The target is a PTS EIIA type-2 domain-containing protein from Hyphomicrobiales.

Target sequence: MKASDFVGPGNVVLGLAAPSKAKVIEAIAKQAGAALGIPDSVILDALMRRESLGSTGVGDGVAIPHAPVPGLARPVGWLASLARPIDFDAIDAGPVDIVLVLLTPVQTHREHLNVLACLARRLRSQEVLQGIRAASSAAQLHEALVGP

Starting nanobody, numbered sequentially along the chain: QVQLQESGGGLVQAGGSLRLSCAASGNIDAEFVIGWYRQAPGKERELVASISILVKDKYADSVKGRFTISRDNAKNTVYLQMNSLKPEDTAVYYCAAAYFYGLRGKGYSAKGWAYWGQGTQVTVSS

Backbone model:
């Protein structure tokens, strides 16, 4: 399985400007809701409920908010680069400037651990992170995540 | 609750290999870090290696290049492949689990781990 199976060319946000974790997640939930035909509030509530258990800031400037969402048939992700790093309460106490949201179907949650592992592994690569941070277009941002 | 069961320990000659398994049951999710600790007689437990879906793997300096941690998510099982074993690797090896956000600020010390297995003995003869 590959990152391109879950994050399409239109599922990126370059230079997202938001002042806080909650507002970043809200902005991505709004874009995902429009694309999926699922109410923004359903997506936002699922992501924030998961985040309340503990931050998904995994270090090196990366956060991976994720949640099961009712009505979703397949796992789907959004990659955002942030215009400014924000506090995300990350494990390394560093600010976050790269956010990958993964939405998964409720019924097959265990199988989707491998999807999350695939995406998280890409975001542990310093070469990938450098490409994301250097991207100046949506196409470049997407290619940084899904390219070789 | 999470239950952890180790297997694969035993007696091996120096230079040999063993593979430890840690089977996890219960409510395992993406936020869990699973780690291997070892404790030789009269010594403190030390982290050998850890693996997670979300955060990067860690290895003790003394095992880098010789040990490899891996995970089979379908089986909820973590493996520790131990190659080029030395007598100083002799210890009881424990599997442990924690949420990664529970380890923040604790430096992956033994105190931060919520769940522990019973341990498996590894003995490396010269």
């Amino acid at each position: 399985m590959k990152a391109s199976d879950f994050v399409g060319p239109g599922n990126v946000v370059l230079g997202l400007a938001a002042p806080s974790k909650a507002k970043v997640i809200e902005a991505i939930a709004k874009q995902a809701g429009a694309a999926l035909g699922i109410p923004d509030s359903v997506i936002l509530d699922a992501l924030m409920r998961r985040e309340s258990l503990g931050s998904t800031g995994v270090g090196d400037g990366v956060a991976i908010p994720h949640a099961p969402v009712p009505g979703l048939a397949r796992p789907v992700g959004w990659l955002a680069s942030l215009a400014r790093p924000i506090d995300f309460d990350a494990i390394d106490a560093g600010p976050v400037d790269i956010v990958l949201v993964l939405l998964t179907p409720v019924q097959t949650h265990r199988e989707h651990l491998n999807v999350l592992a695939c995406l998280a592994r890409r975001l542990r690569s310093q070469e990938v992170l450098q490409g994301i941070r250097a991207a100046s277009s949506a196409a470049q941002l997407h290619e940084a995540l899904v390219g070789p | 609750q999470v239950q952890l069961q180790e297997s694969g320990g035993g007696l091996v000659q120096a230079g040999g290999s063993l593979r430890l398994s840690c089977a996890a049951s219960g409510n395992i999710d993406a936020e869990f870090v699973i780690g291997w600790y070892r404790q030789a007689p009269g010594k403190e437990r030390e982290l050998v290696a850890s693996i997670s879906i979300l955060v990067k793997d860690k290895y003790a300096d003394s095992v880098k290049g010789r040990f490899t941690i891996s995970r089979d998510n379908a089986k909820n099982t973590v493996y520790l492949q131990m190659n080029s074993l030395k007598p100083e690797d002799t210890a009881v090896y424990y599997c442990a689990a924690a949420y990664f956000y529970g380890l923040r600020g604790k430096g992956y010390s033994a105190k931060g781990w919520a769940y522990w297995g019973q341990g498996t003995q590894v003995t490396v003869s010269s």

All structures and binding outcomes here are computed predictions, not measurements.

## Variant 1

Q: Is R104→Y, in the binder's CDR3, neutral for binding?

A: No, it is predicted to be detrimental. R104 rests against target D89 and forms a salt bridge with it, whereas tyrosine lies against target A90 and I91. The new packing apparently cannot replace the charge pair, and the starting design remains the running best.

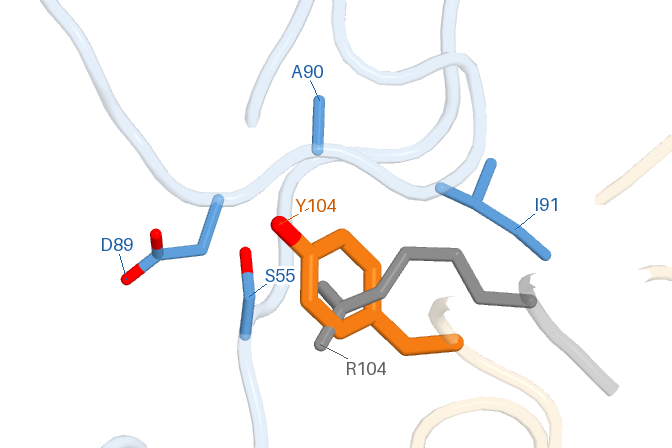
R104→Y beside target D89, A90 and I91, with the old side chain gray, the new one orange and target residues blue. In every panel, a dashed line is a polar contact in that particular model; a bond that most other predictions lack is treated as absent in the text.

## Variant 2

Q: Does L54→I + F100→Y damage binding?

A: It doesn't; predicted binding is stable. In CDR2, I54 keeps leucine's contact with target L116 and backbone hydrogen bond to R124, and also reaches V58. In CDR3, Y100 still covers target V58 and I91, trading contact with T56 for a hydrogen bond to the S55 backbone. Both edits conserve hydrophobic bulk, and neither is kept.

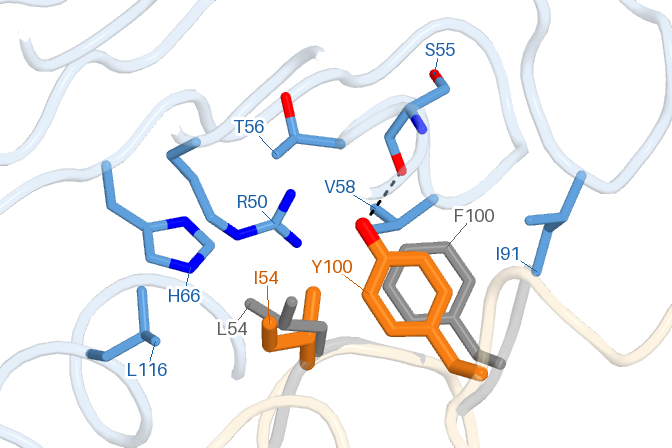
L54→I and F100→Y with target S55, T56, V58, I91 and L116.

## Variant 3

Q: Would S52→D + L54→I + Y101→W be a step backward?

A: Yes, predicted binding worsens sharply. Beforehand, binder S52 grazes target R124, L54 meets L116, and Y101 lies against L53 and G54. The variant has no reliable modelled placement, so the responsible edit is unclear, and all are dropped.

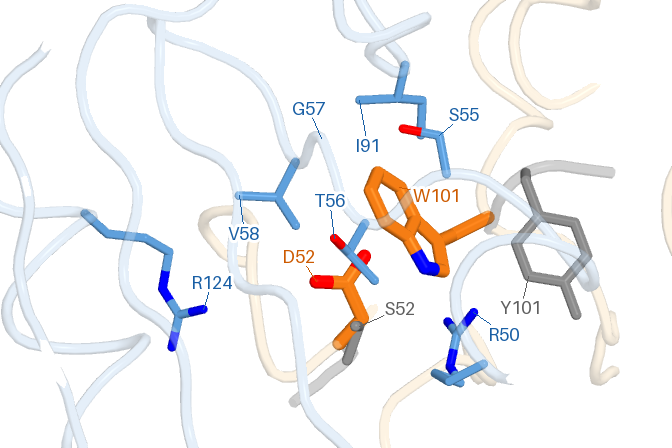
S52→D and Y101→W laid onto the earlier pose, near target R50, I91 and R124.

## Variant 4

Q: Could E31→K + I53→V + Y101→F tighten the binder's hold?

A: No, the predicted hold is far looser. E31, in CDR1, forms a salt bridge with target R50 and a hydrogen bond to H66, so lysine might be repelled there. But the set also shortens binder I53, which touches target A117, and removes Y101's hydroxyl. With no dependable pose to separate these effects, the running best stands.

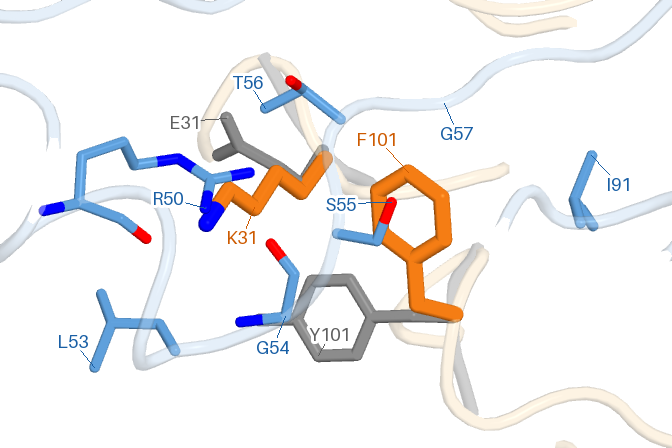
E31→K and Y101→F laid onto the earlier pose, near target R50, L53 and G54.

## Variant 5

Q: Is L54→F + K56→M + Y101→T bad news for binding?

A: Yes, the prediction is very bad news. The edits enlarge the side chain facing target L116, remove the charge paired with target D60, and shrink the residue against target L53 and G54. The resulting complex is too uncertain to single out a cause, and the set is discarded.

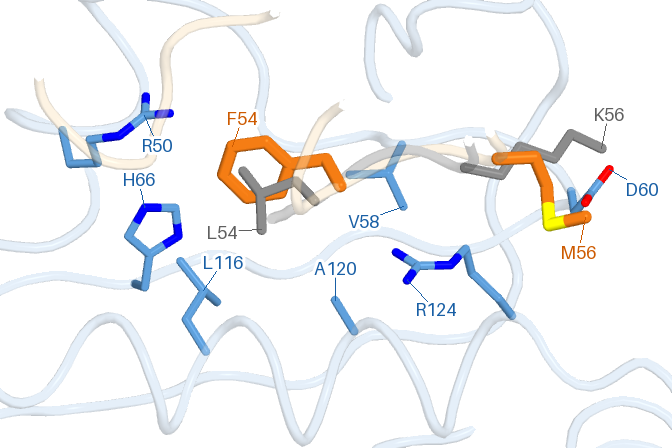
L54→F and K56→M near target D60, L116 and R124.

## Variant 6

Q: Does S52→G + S109→D leave binding unchanged?

A: No, it is predicted to be beneficial. Binder position 52 only brushes target R124 before and after, and position 109, in CDR3, makes no lasting contact. Binder A30 does gain contact with target L113. Glycine's flexibility or the added charge might shift the loops, but neither edit can be credited alone. Both enter the running best.

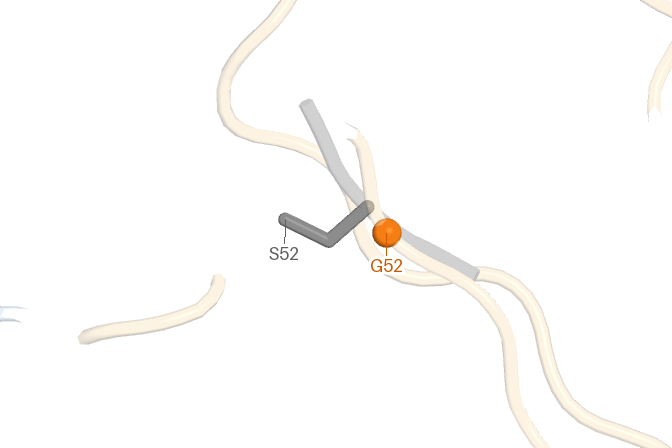
S52→G, with no target residue close enough to be drawn.

## Variant 7

Q: Does K56→A harm binding?

A: It doesn't; computed binding holds steady. This CDR2 lysine loses its salt bridge with target D60, and alanine merely skims target R124. The bridge seems to contribute little, perhaps because water competes for both charges. The running best keeps K56.

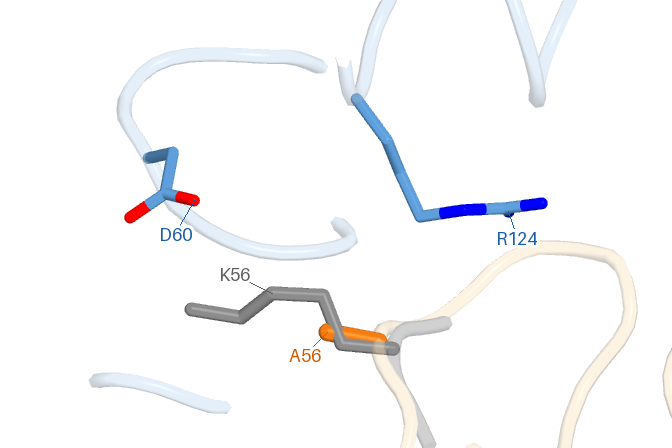
K56→A with target D60 and R124.

## Variant 8

Q: Would G52→Y set the binder back?

A: Yes, modelled binding worsens. Where glycine hardly meets target R124, tyrosine hydrogen-bonds to target R50, and binder L54 gains packing against V58, I64 and H66. However, binder A30 leaves target L116, I53 loses its backbone hydrogen bond to R124, and K56 parts from D60. The bulky ring probably rearranges CDR2 at a net cost, so glycine stays.

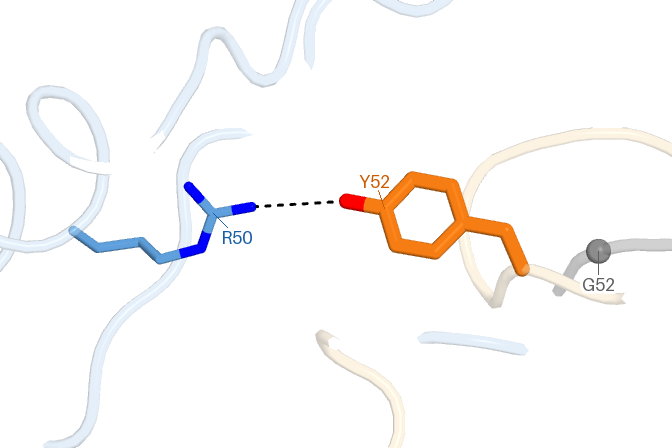
G52→Y with target R50.

## Variant 9

Q: Could L54→S + K56→R + Y101→K give a tighter hold?

A: No, a much looser hold is expected. Serine removes hydrophobic bulk beside target L116, arginine retains the charge facing D60, and lysine replaces a ring lying against target R50, L53 and G54. Lost packing or repulsion from R50 could matter, but no trustworthy pose emerges to tell. None is retained.

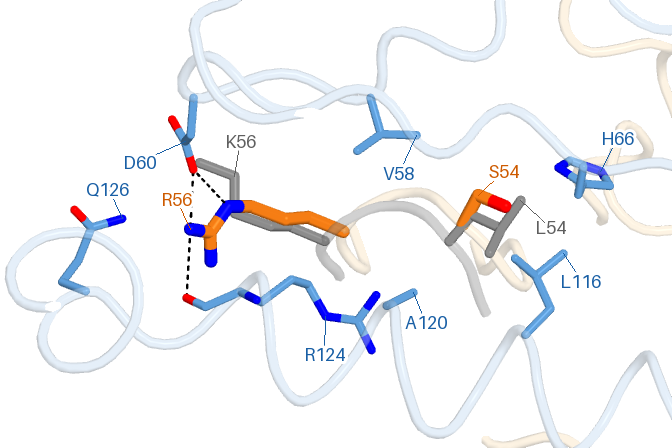
L54→S and K56→R near target D60, L116 and R124.

## Variant 10

Q: Is V55→T, in CDR2, bad news for the binder?

A: Yes, it is predicted to be bad news. Valine sits against target V58, while threonine instead makes a backbone hydrogen bond to R124. Binder A30 also loses target L113 and L116, and Y101 loses R50. Although the two side chains have similar shapes, a hydroxyl seems to suit this hydrophobic spot poorly. Valine stays.

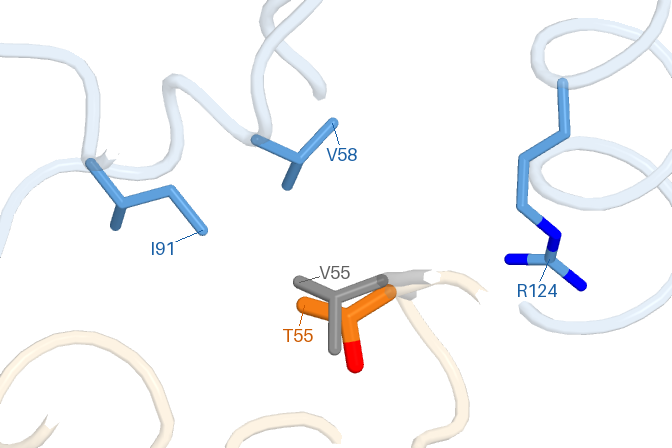
V55→T with target V58, I91 and R124.

## Variant 11

Q: Is L54→I by itself a neutral edit?

A: Yes, it is neutral in the prediction. Leucine touches target L116, and isoleucine touches A120, one helical turn away. One nonpolar contact appears to substitute for another, and the running best keeps leucine.

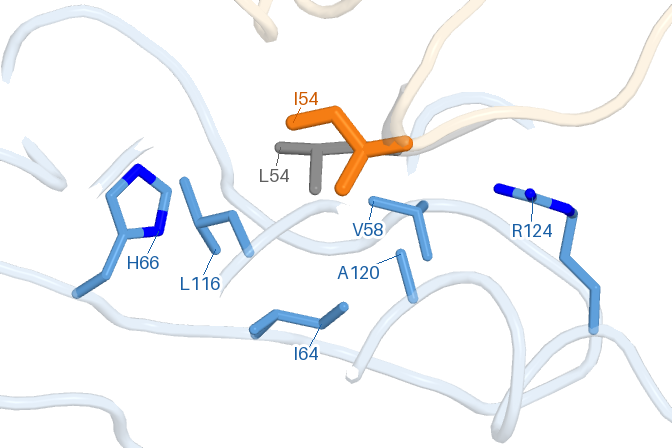
L54→I with target L116, A120 and R124.

## Variant 12

Q: Does E31→D damage binding?

A: It doesn't; predicted binding improves. Aspartate gives up glutamate's packing against target R50 and H66 but keeps the salt bridge and hydrogen bond to them. Elsewhere, binder R104 gains a hydrogen bond to the target D89 backbone, while A30 loses L113. The shorter acid may make the same polar bonds with less flexibility to surrender. D31 joins the running best.

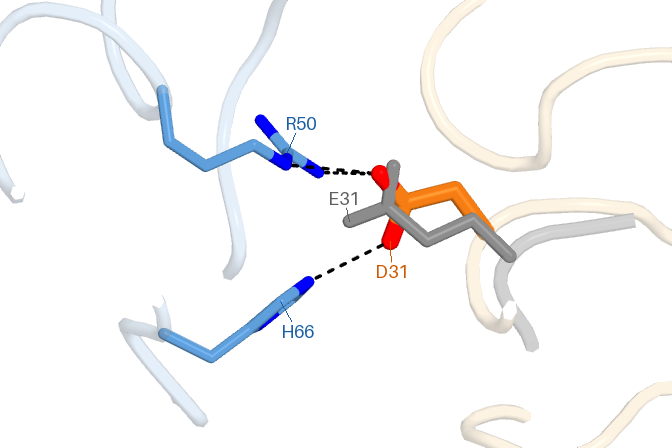
E31→D with target R50 and H66.

## Variant 13

Q: Would Y101→M be a step backward?

A: Yes, a large one in the prediction. Tyrosine spans target R50, L53 and G54, whereas methionine touches G54 and I91. Binder A30 loses target L116 and V55 loses I91, although framework N73 gains a hydrogen bond to target N114. In this setting the ring may help seat the neighboring loops, and it stays.

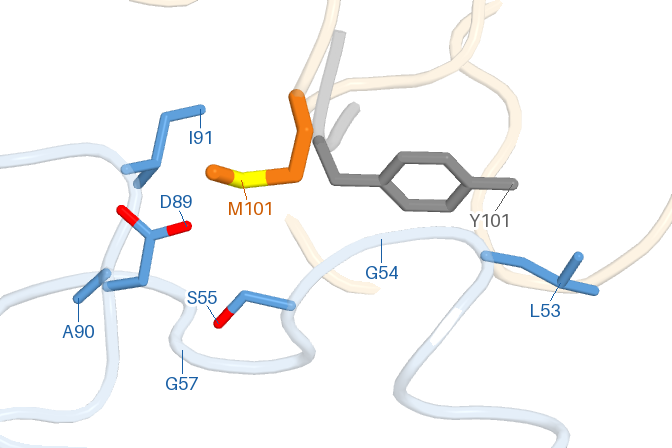
Y101→M with target L53, G54 and I91.

## Variant 14

Q: Could Y101→S strengthen the hold?

A: No, the computed hold is far weaker. Of tyrosine's target partners R50, L53 and G54, serine keeps only G54. Binder V55 again loses target I91, and N73 again bonds to N114. That bond apparently cannot offset the lost packing here, so the edit is dropped.

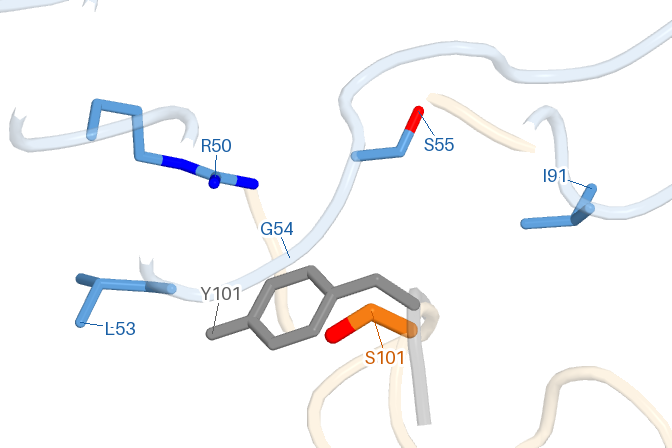
Y101→S with target R50, L53 and G54.

## Variant 15

Q: Is D31→Y + V55→A + F100→R bad news for binding?

A: Yes, very bad news is predicted. The edits remove the acid paired with target R50 and H66, and alter both residues covering target V58 and I91, shrinking one and charging the other. Any could hurt, and the variant yields no credible pose to distinguish them. The running best is unchanged.

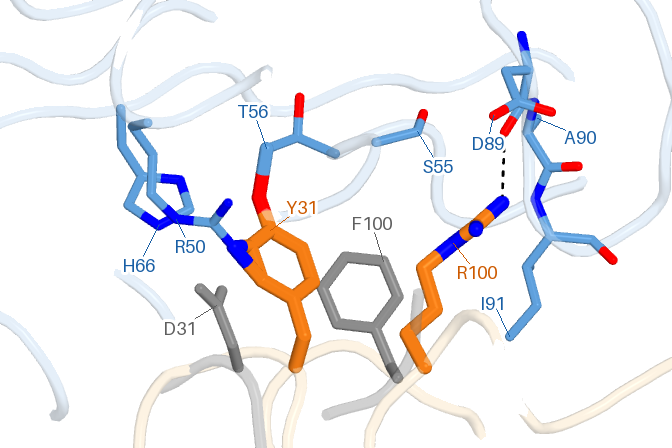
D31→Y and F100→R near target R50, H66 and I91.

## Variant 16

Q: Is K56→A + Y99→K + Y101→D neutral for binding?

A: No, it is predicted to be beneficial, and all three edits are kept. A56 gives up the bridge to target D60. In CDR3, K99 grazes target L53 where tyrosine had no stable contact, and D101 trades the ring's packing for light contact with target G54 and I91.

The gains lie elsewhere: binder I28 and L54 make backbone hydrogen bonds to target R110 and R124 respectively, and D29 hydrogen-bonds to H112. Meanwhile, binder A30 loses target L116, D31 its bond to H66, and I53 its bond to R124. The binder seems to settle differently, making Y101 dispensable. K56→A alone was neutral earlier, but no variant isolates the other edits, and their own contacts do not explain the gain.

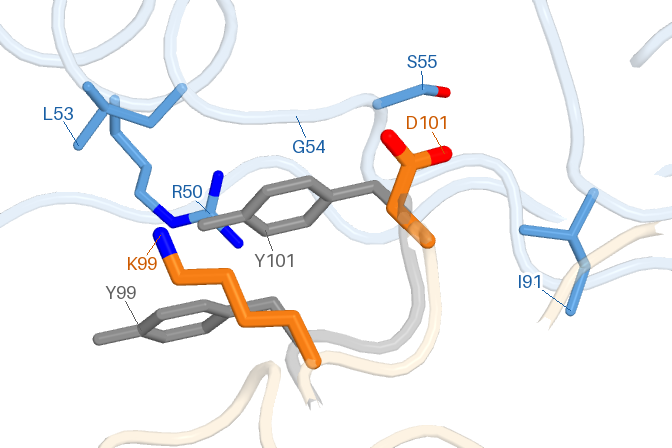
Y99→K and Y101→D near target R50, L53, G54 and I91.

## The resulting design

Variant 16 is the overall best, with a confidently modelled interface and far better predicted binding than the start. It carries E31→D + S52→G + K56→A + Y99→K + Y101→D + S109→D.

Final sequence: QVQLQESGGGLVQAGGSLRLSCAASGNIDADFVIGWYRQAPGKERELVASIGILVADKYADSVKGRFTISRDNAKNTVYLQMNSLKPEDTAVYYCAAAKFDGLRGKGYDAKGWAYWGQGTQVTVSS

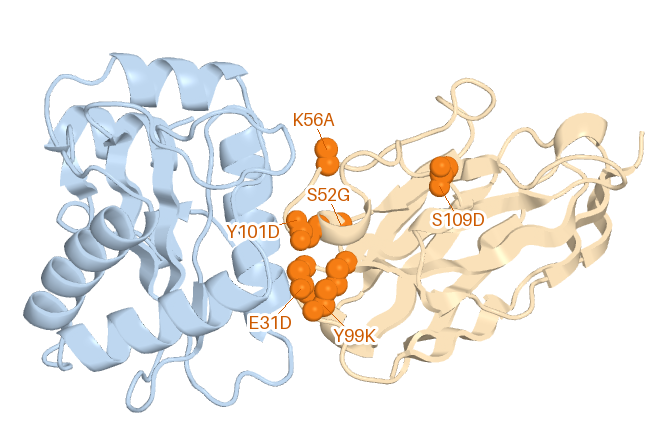
The whole final complex, with the target pale blue, the binder pale orange and side chains that differ from the start as orange spheres.

## What this target wants

The predictions favor hydrophobic cover in two places. Binder I53 and L54 meet the helical surface at target L116 and A117, and F100 covers loop residues V58 and I91. Isoleucine is tolerated at 54, as is tyrosine at 100 alongside it.

Polar contacts complete the modelled interface. Binder R104 pairs with target D89 and bonds to the D89 and A90 backbone, so a positive side chain is favored there. Binder D29 bonds to target H112, while I28 and L54 make backbone bonds to R110 and R124. Framework N73 engages target L113 and N114, and N76 rests against R110. Aspartate is preferred to glutamate at binder position 31, though it is not a main contact in the final model, and the bridge to target D60 appears optional.

The predictions disfavor tyrosine at binder positions 52 and 104 and threonine at 55. Position 101 seems to depend on context: methionine or serine alone costs heavily, yet aspartate, together with A56 and K99, belongs to the design predicted to bind best.